The starting design was a 91-residue minibinder that sat against a fibronectin type-III domain of human usherin, mainly through its first helix and fourth strand.

Target sequence: GMLPPEVVIINSTAVRVIWTSPSNPNGVVTEYSIYVNNKLYKTGMNVPGSFILRDLSPFTIYDIQVEVCTIYACVKSNGTQITTVEDTPSD

Starting binder sequence: LRLLKKGTVRTKKATYPYEVYIVGEFIYIRARLPRGTKIEEKLEVIEKLAEEFKKMLSPAQAARIRARVDEDDDNTYVTLRVPLKPPHHHQ

The two are predicted to dock like this:
Amino acid sequence: GMLPPEVVIINSTAVRVIWTSPSNPNGVVTEYSIYVNNKLYKTGMNVPGSFILRDLSPFTIYDIQVEVCTIYACVKSNGTQITTVEDTPSD
Amino acid sequence: LRLLKKGTVRTKKATYPYEVYIVGEFIYIRARLPRGTKIEEKLEVIEKLAEEFKKMLSPAQAARIRARVDEDDDNTYVTLRVPLKPPHHHQ
């Protein structure tokens, strides 16, 4: 299967999503896709790596999944749930 | 680039213009949003834009929709695409 992505908070409005290849793929990986709150956000990533999700709301819960595809099938990971930090008060 | 159609897509908050066009072997639908539009709004645009796109697609094409979100200096773009032809060698 596909492991849930690691999600690292950058700031109140952005996070880094990090994923690796599945341990037992059913063929050559052709594509990774990112889902946010069960909705497709981005397709077409063909290697493991990272992606910065921007324009998030502060202090808000997001559920992030990665889907991996081969020519035979796609498998979506379980979600990694994160809560963004609050805004830093401006000085 | 061959422009096929212009239209608008509506979310709970706003209405955004889109264009449908062909480049190479793909049909695209692309909506233009203000830069910095929050992710929740971008996700709703993806959903609503996909509903519009599917009206002009076969079920086989609709199953192959790919999505991306990009930005330039002034705008956010939500783009969906499908291949013009179904895969001949897939079955």

None of these binders was made or assayed, and all structures and binding effects were computed.

On the helix, binder I39 nestled among target V36, Y41, D55, L56 and Y62, its backbone hydrogen-bonded to that of D55. Binder K42, L43 and I46 also gathered around target Y41, while salt bridges joined binder K42 to target D55 and binder E47 to target K39. On the strand, binder A67 made backbone hydrogen bonds to target T43, binder V69 rested against target Y41, and binder R66 paired with target E31. Each mutant was built on the best design so far, the parent sequence.

The first mutant combined I39Q, K42F and A67T, and was predicted to be far less sticky toward the target. It could not be placed reliably, so its contacts were unknown. The swaps put a polar amide in a largely hydrophobic site, removed the salt bridge to target D55 and enlarged a strand residue, and any of these could have contributed.

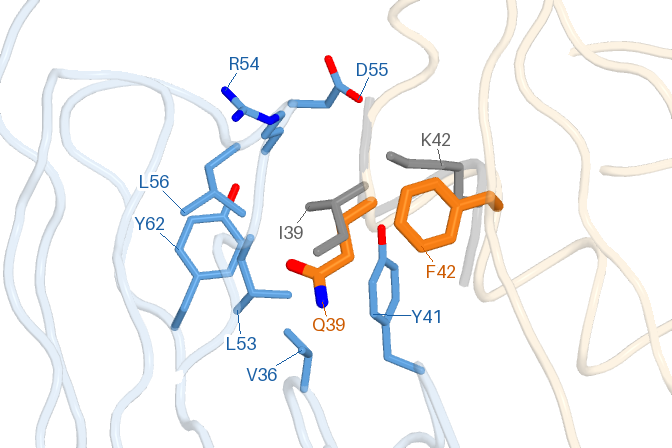
I39Q and K42F laid onto the parent's pose near target V36, Y41, D55 and Y62, with old side chains gray, new ones orange and target residues blue. Only one of the repeated predictions is pictured each time, with dashes for its possible hydrogen bonds; the text follows the consensus of the predictions, so the two can differ.

Given I39N alone, the binder was expected to bind far worse, and again no dependable pose emerged. Asparagine is close to isoleucine in size, but its amide needs hydrogen-bond partners. It was probably a poor substitute for a branched hydrocarbon against target V36, L56 and the rings of Y41 and Y62.

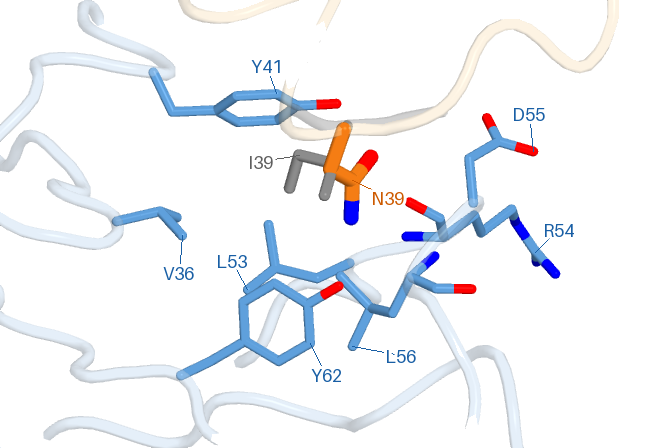
I39N laid onto the parent's pose among target V36, Y41, L56 and Y62.

Relative to the parent sequence, I39R, E47R and R68E greatly weakened the predicted association, leaving the binding mode unresolved. Arginine at binder position 39 brought charge into the hydrophobic site, and at 47 it replaced the acidic partner of target K39 with a like charge. R68E might have eased repulsion from target K42, but any such benefit was hidden.

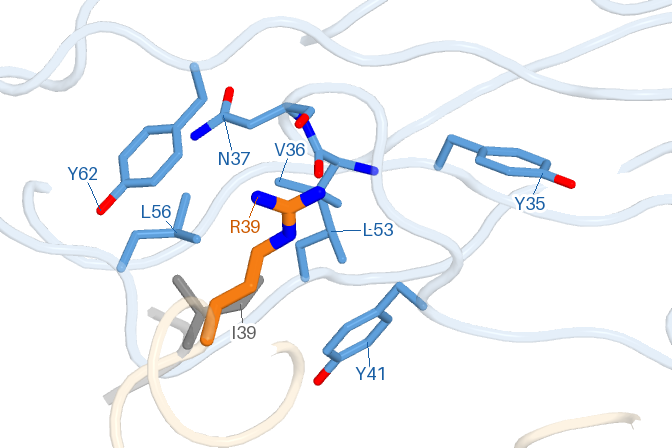
I39R laid onto the parent's pose near target V36, N37, Y41 and Y62.

As far as modelled binding went, E40M with E47N was strongly detrimental. In the parent, binder E40 had hydrogen-bonded to target Y62 and binder E47 had paired with target K39. Methionine is a poor hydrogen-bond partner and asparagine has no charge, so losing these links was a plausible cause, though there was no trustworthy pose to check.

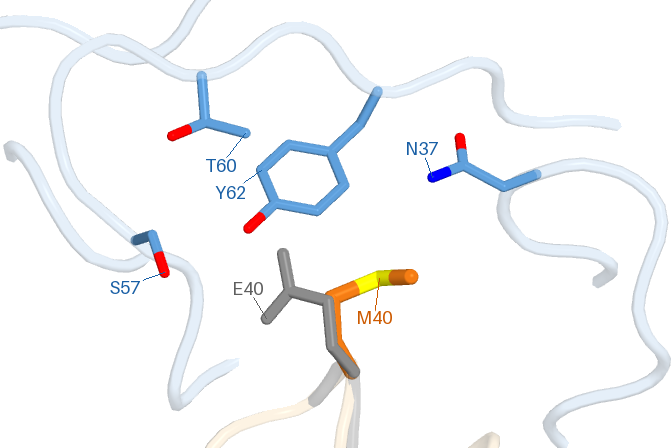
E40M beside target N37, S57, T60 and Y62.

E47D, L57I and A67V together rendered the binder stickier in the prediction, and this mutant became the parent sequence. Binder V67 kept the backbone bonds to target T43 and the contact with L40, and its extra methyl groups also reached Y41. The shorter binder D47 retained the salt bridge and lay against target K39. Binder position 57 had no lasting target contact either way. A snugger fit may explain the gain, but no single swap could be credited.

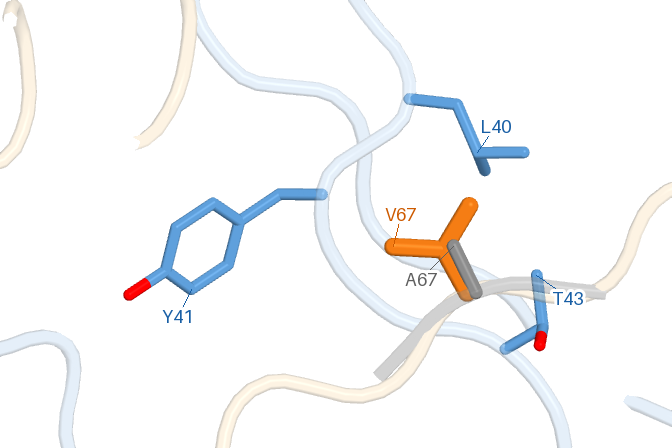
A67V beside target L40, Y41 and T43.

With Y28F, V67A and E71D, the binder was expected to bind worse. The return to alanine preserved the bonds to target T43 but gave up the contact with Y41. Binder D71 no longer sat near the like charge of target D55, and binder position 28 stayed off the interface. The result was consistent with a useful role for valine, without isolating it.

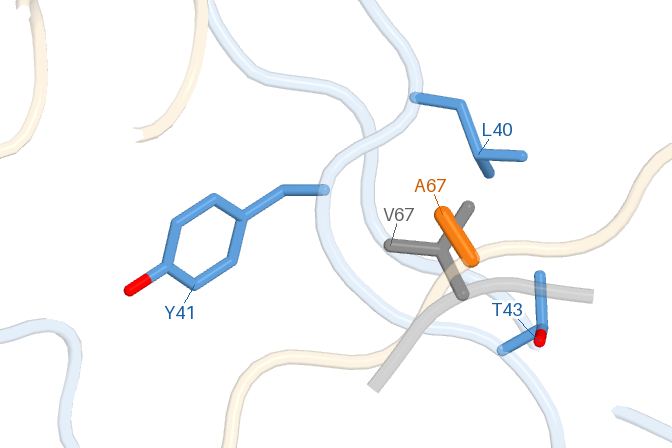
V67A next to target L40, Y41 and T43.

Compared with the parent sequence, R66N strengthened the computed association and was carried forward. The arginine had lain against target E31 and T43, forming a salt bridge with E31, whereas the asparagine hydrogen-bonded to T43. A short polar side chain may have suited this spot because it costs less to hold still than a long, flexible one.

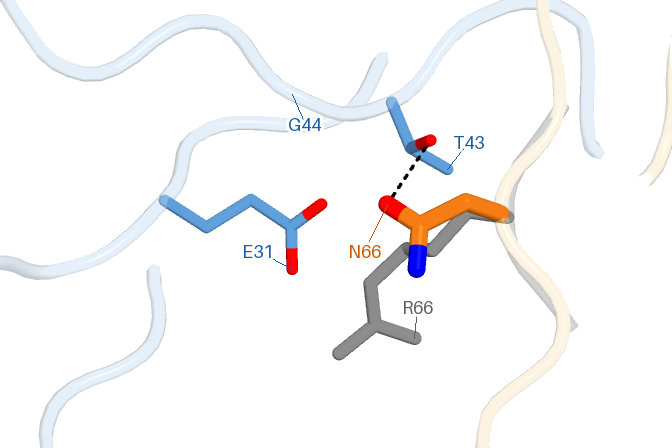
R66N near target E31, T43 and G44.

For predicted binding, the combination of L43Y, N66Q and V67N was very harmful. Binder Y43 added contact with target L40 and a hydrogen bond to the backbone of K39. However, binder Q66 only grazed target E31 and T43, and binder N67 lost the backbone-to-backbone bond with T43. Binder E40 and I46 also stopped resting against target Y62 and Y41, respectively, suggesting that the local gains came with a poorer overall fit.

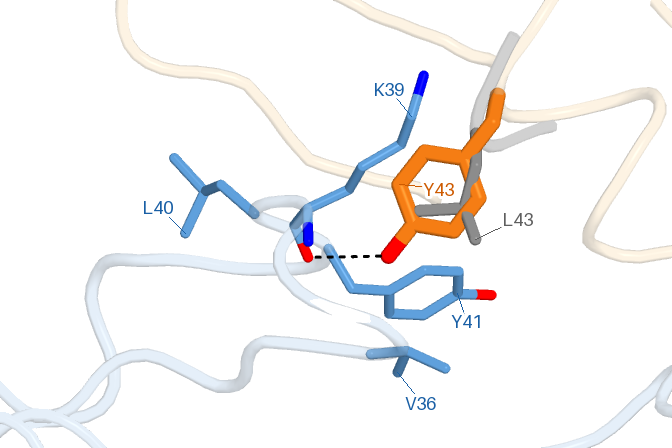
L43Y among target V36, K39, L40 and Y41.

I65T, V67W and V69L made the modelled binder far less sticky, with no credible placement. Binder I65 had only brushed target T43, but binder V67 had sat against target L40 and T43, and binder V69 against Y41. Larger side chains in place of these valines may have pushed the strand too far away to keep its backbone bonds.

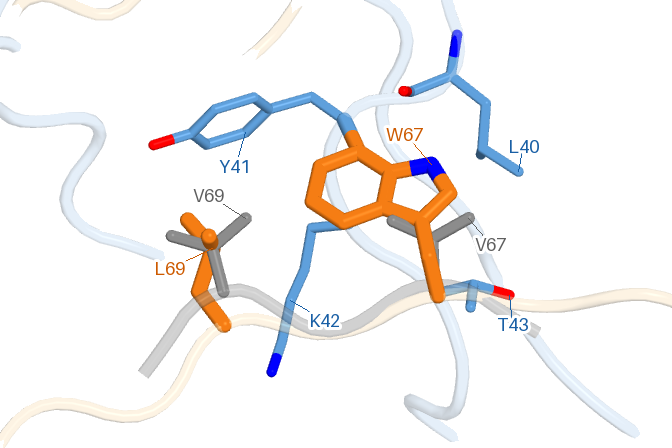
V67W and V69L alongside target L40, Y41, K42 and T43.

When given G36Y and L43G, the binder was predicted to bind far worse and had no well-defined pose. Glycine removed the side chain with which binder L43 had covered target V36, K39 and Y41, and it also tends to destabilize helices. The bulky tyrosine, replacing a loop glycine that had skimmed target D55, could have added to the damage.

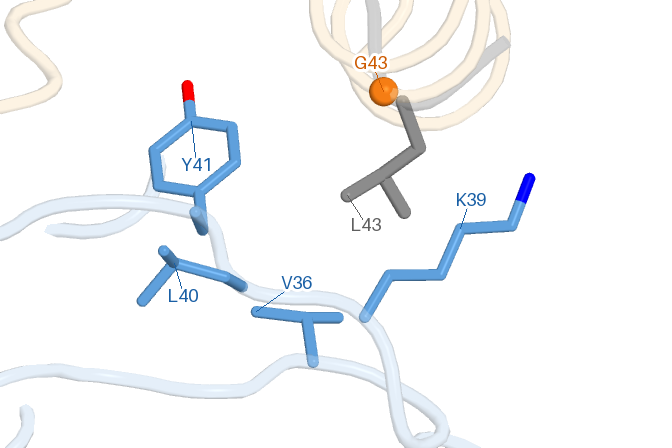
L43G opposite target V36, K39, L40 and Y41.

Against the parent sequence, K38M and E40I weakened the predicted association. Binder K38 had hydrogen-bonded to the backbone of target L56, while methionine simply leaned on S57. Binder I40 lost the glutamate's hydrogen bond and contact with target Y62 and found no steady replacement. This edge of the interface seemed to reward polar links over added hydrophobicity.

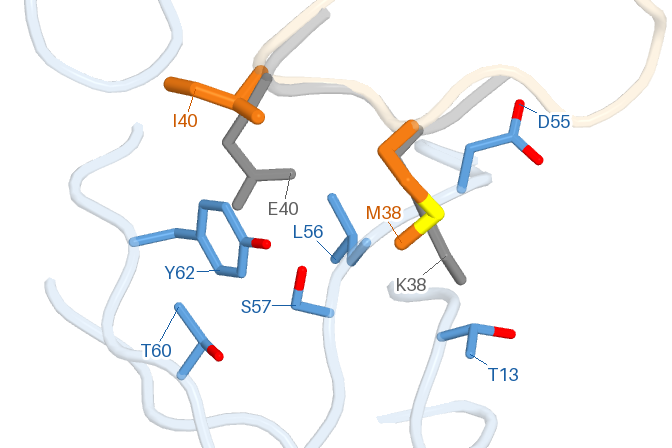
K38M and E40I near target D55, L56, S57 and Y62.

As far as computed binding went, R68G was about neutral, and the parent kept its arginine. Neither residue made a lasting target contact in this comparison, which fitted a side chain that contributed little despite lying between binder V67 and V69.

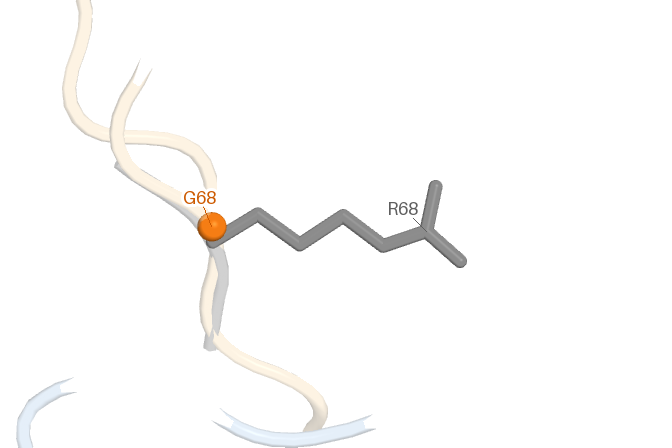
R68G, with no target residue close enough to be drawn.

K42R, L43F and N66R left the binder much less sticky in the prediction, and its position on the target was uncertain. N66R reversed an earlier gain and removed the asparagine that bonded to target T43. The other swaps enlarged helix residues that had both touched target Y41, so crowding there was another possible cause.

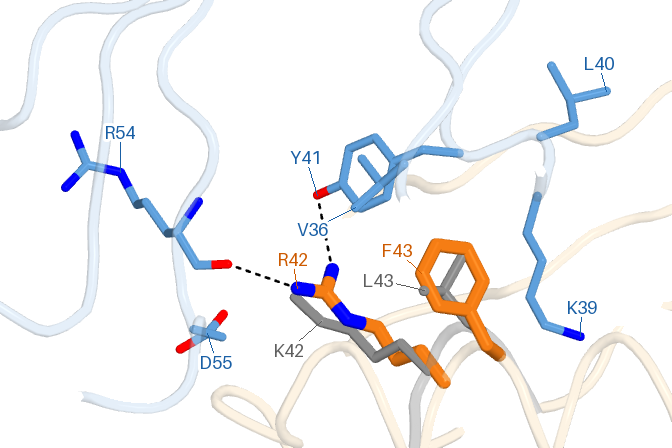
K42R and L43F near target V36, K39, Y41 and D55.

Given K42H and K48L, the binder was expected to bind better, and both swaps entered the parent sequence. Binder H42 kept the hydrogen bond to target Y41 and still lay against Y41 and D55, although the salt bridge was gone. Binder position 48 had no steady target contact before or after. The compact ring may have fitted well, or leucine may have steadied the helix, but the contacts did not explain the gain.

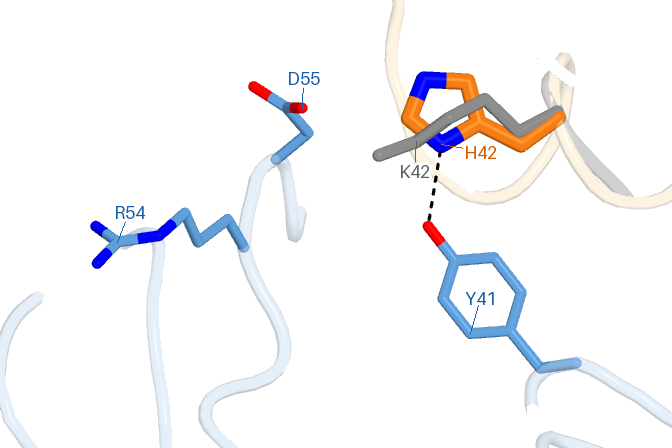
K42H beside target Y41, R54 and D55.

Relative to this new parent, I65Y left the predicted association about the same and was not kept. The isoleucine had brushed target T43, and the tyrosine made only glancing contact with L40 and T43. A hydrogen bond appeared elsewhere, between binder E40 and target S57, without evident benefit.

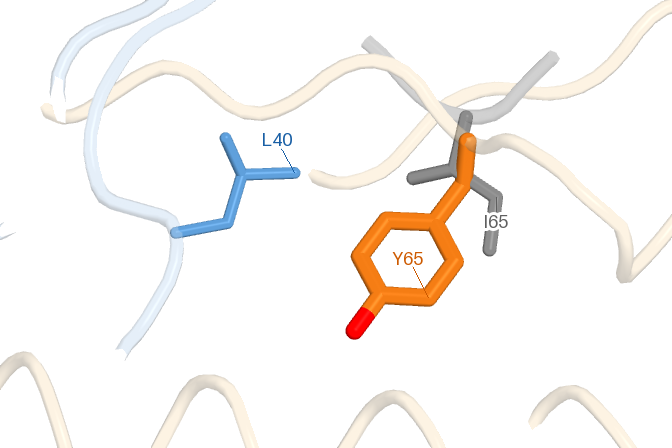
I65Y near target L40.

In terms of modelled binding, A14G, H42E and V67A were highly detrimental. Binder E42 still hydrogen-bonded to target Y41, but it lost the histidine's close fit against Y41 and D55 and set a negative charge near D55. Binder A67 kept its backbone bonds while giving up the valine's snug contact with target Y41 and T43. Binder position 14 stayed off the interface, so repulsion and a looser fit were the likelier causes.

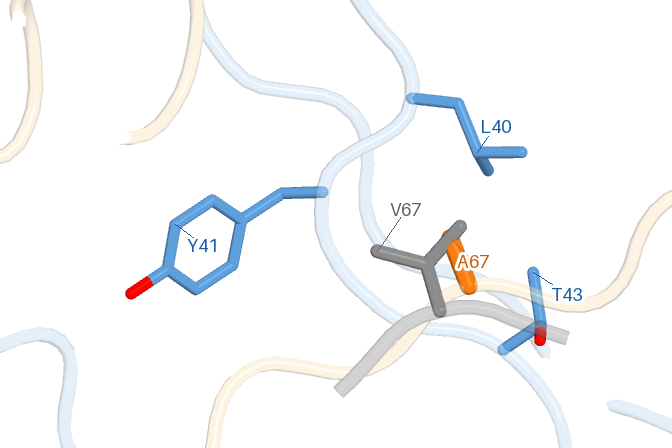
V67A facing target L40, Y41 and T43.

I39R, H42F and H89K rendered the binder far less sticky by prediction, and no reliable complex emerged. Arginine again replaced the isoleucine in the hydrophobic site, and phenylalanine could not supply the histidine's hydrogen bond to target Y41. The last swap altered a binder residue that had touched target I71. Their shares of the loss could not be separated.

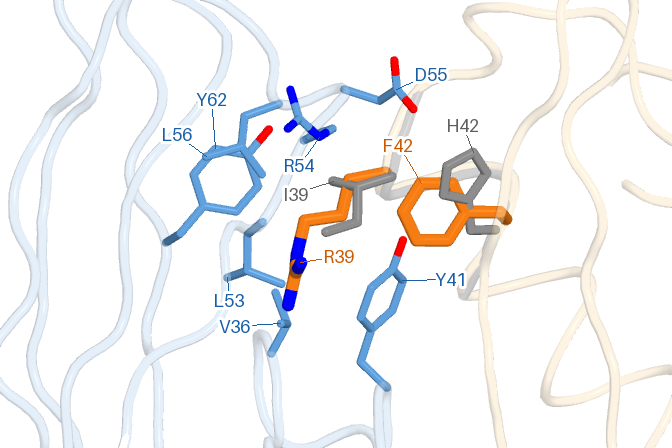
I39R and H42F laid onto the parent's pose near target V36, Y41, D55 and Y62.

With H42Q alone, the binder was expected to bind worse. Glutamine hydrogen-bonded to both target Y41 and D55 and still rested against Y41, but it lacked the histidine's close packing with D55. Since the added hydrogen bond did not compensate, the shape of the ring probably mattered.

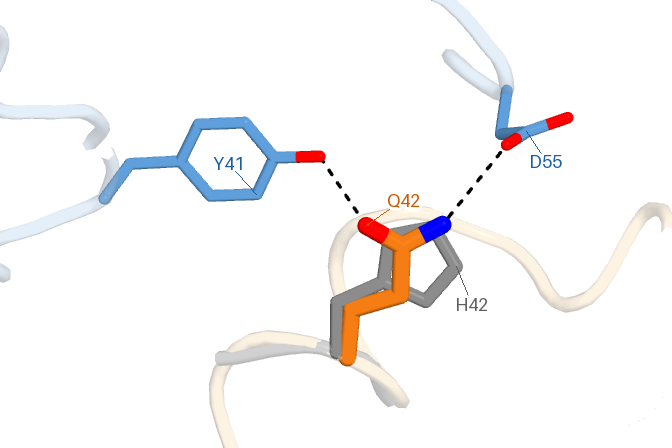
H42Q beside target Y41 and D55.

The best design overall carried K42H, E47D, K48L, L57I, R66N and A67V. It was predicted to bind far better than the starting design, with a confidently modelled interface.

Final binder sequence: LRLLKKGTVRTKKATYPYEVYIVGEFIYIRARLPRGTKIEEHLEVIDLLAEEFKKMISPAQAARINVRVDEDDDNTYVTLRVPLKPPHHHQ

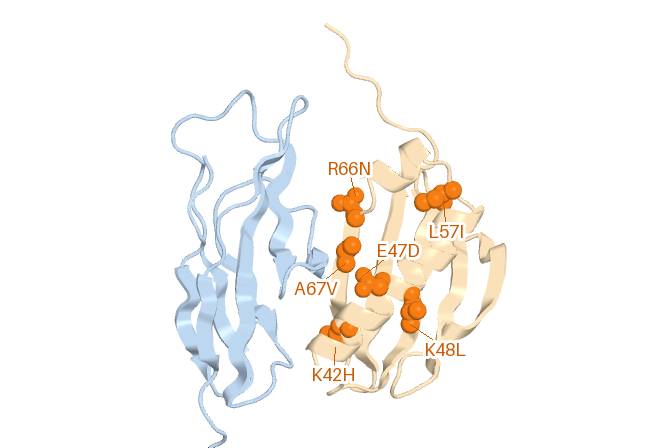
The whole final complex, with the target pale blue, the binder pale orange and the side chains that differ from the start as orange spheres.

The predictions favored a binder that surrounded target Y41 and its hydrophobic neighbors with moderately sized aliphatic side chains: I39, L43 and I46 on the helix, and V67 and V69 on the strand. The evidence was most direct for binder I39, whereas I46 was never varied. Around this core they favored polar partners, namely binder H42 against target Y41 and D55, and binder N66 and the backbone of V67 bonded to target T43. The best design also kept an acid at binder position 47 facing target K39, and hydrogen bonds from binder K38 and E40 to target L56 and Y62, respectively. Swaps tried alone at binder positions 65 and 68 made little difference.

The predictions argued against a polar or charged residue at binder position 39, glutamine in place of H42 and a return to arginine at 66. With less certainty, because the swaps came in groups, they also disfavored an acid facing target D55, glycine or an aromatic ring at binder position 43, extra bulk at 67 and 69, and hydrophobic replacements at 38 and 40.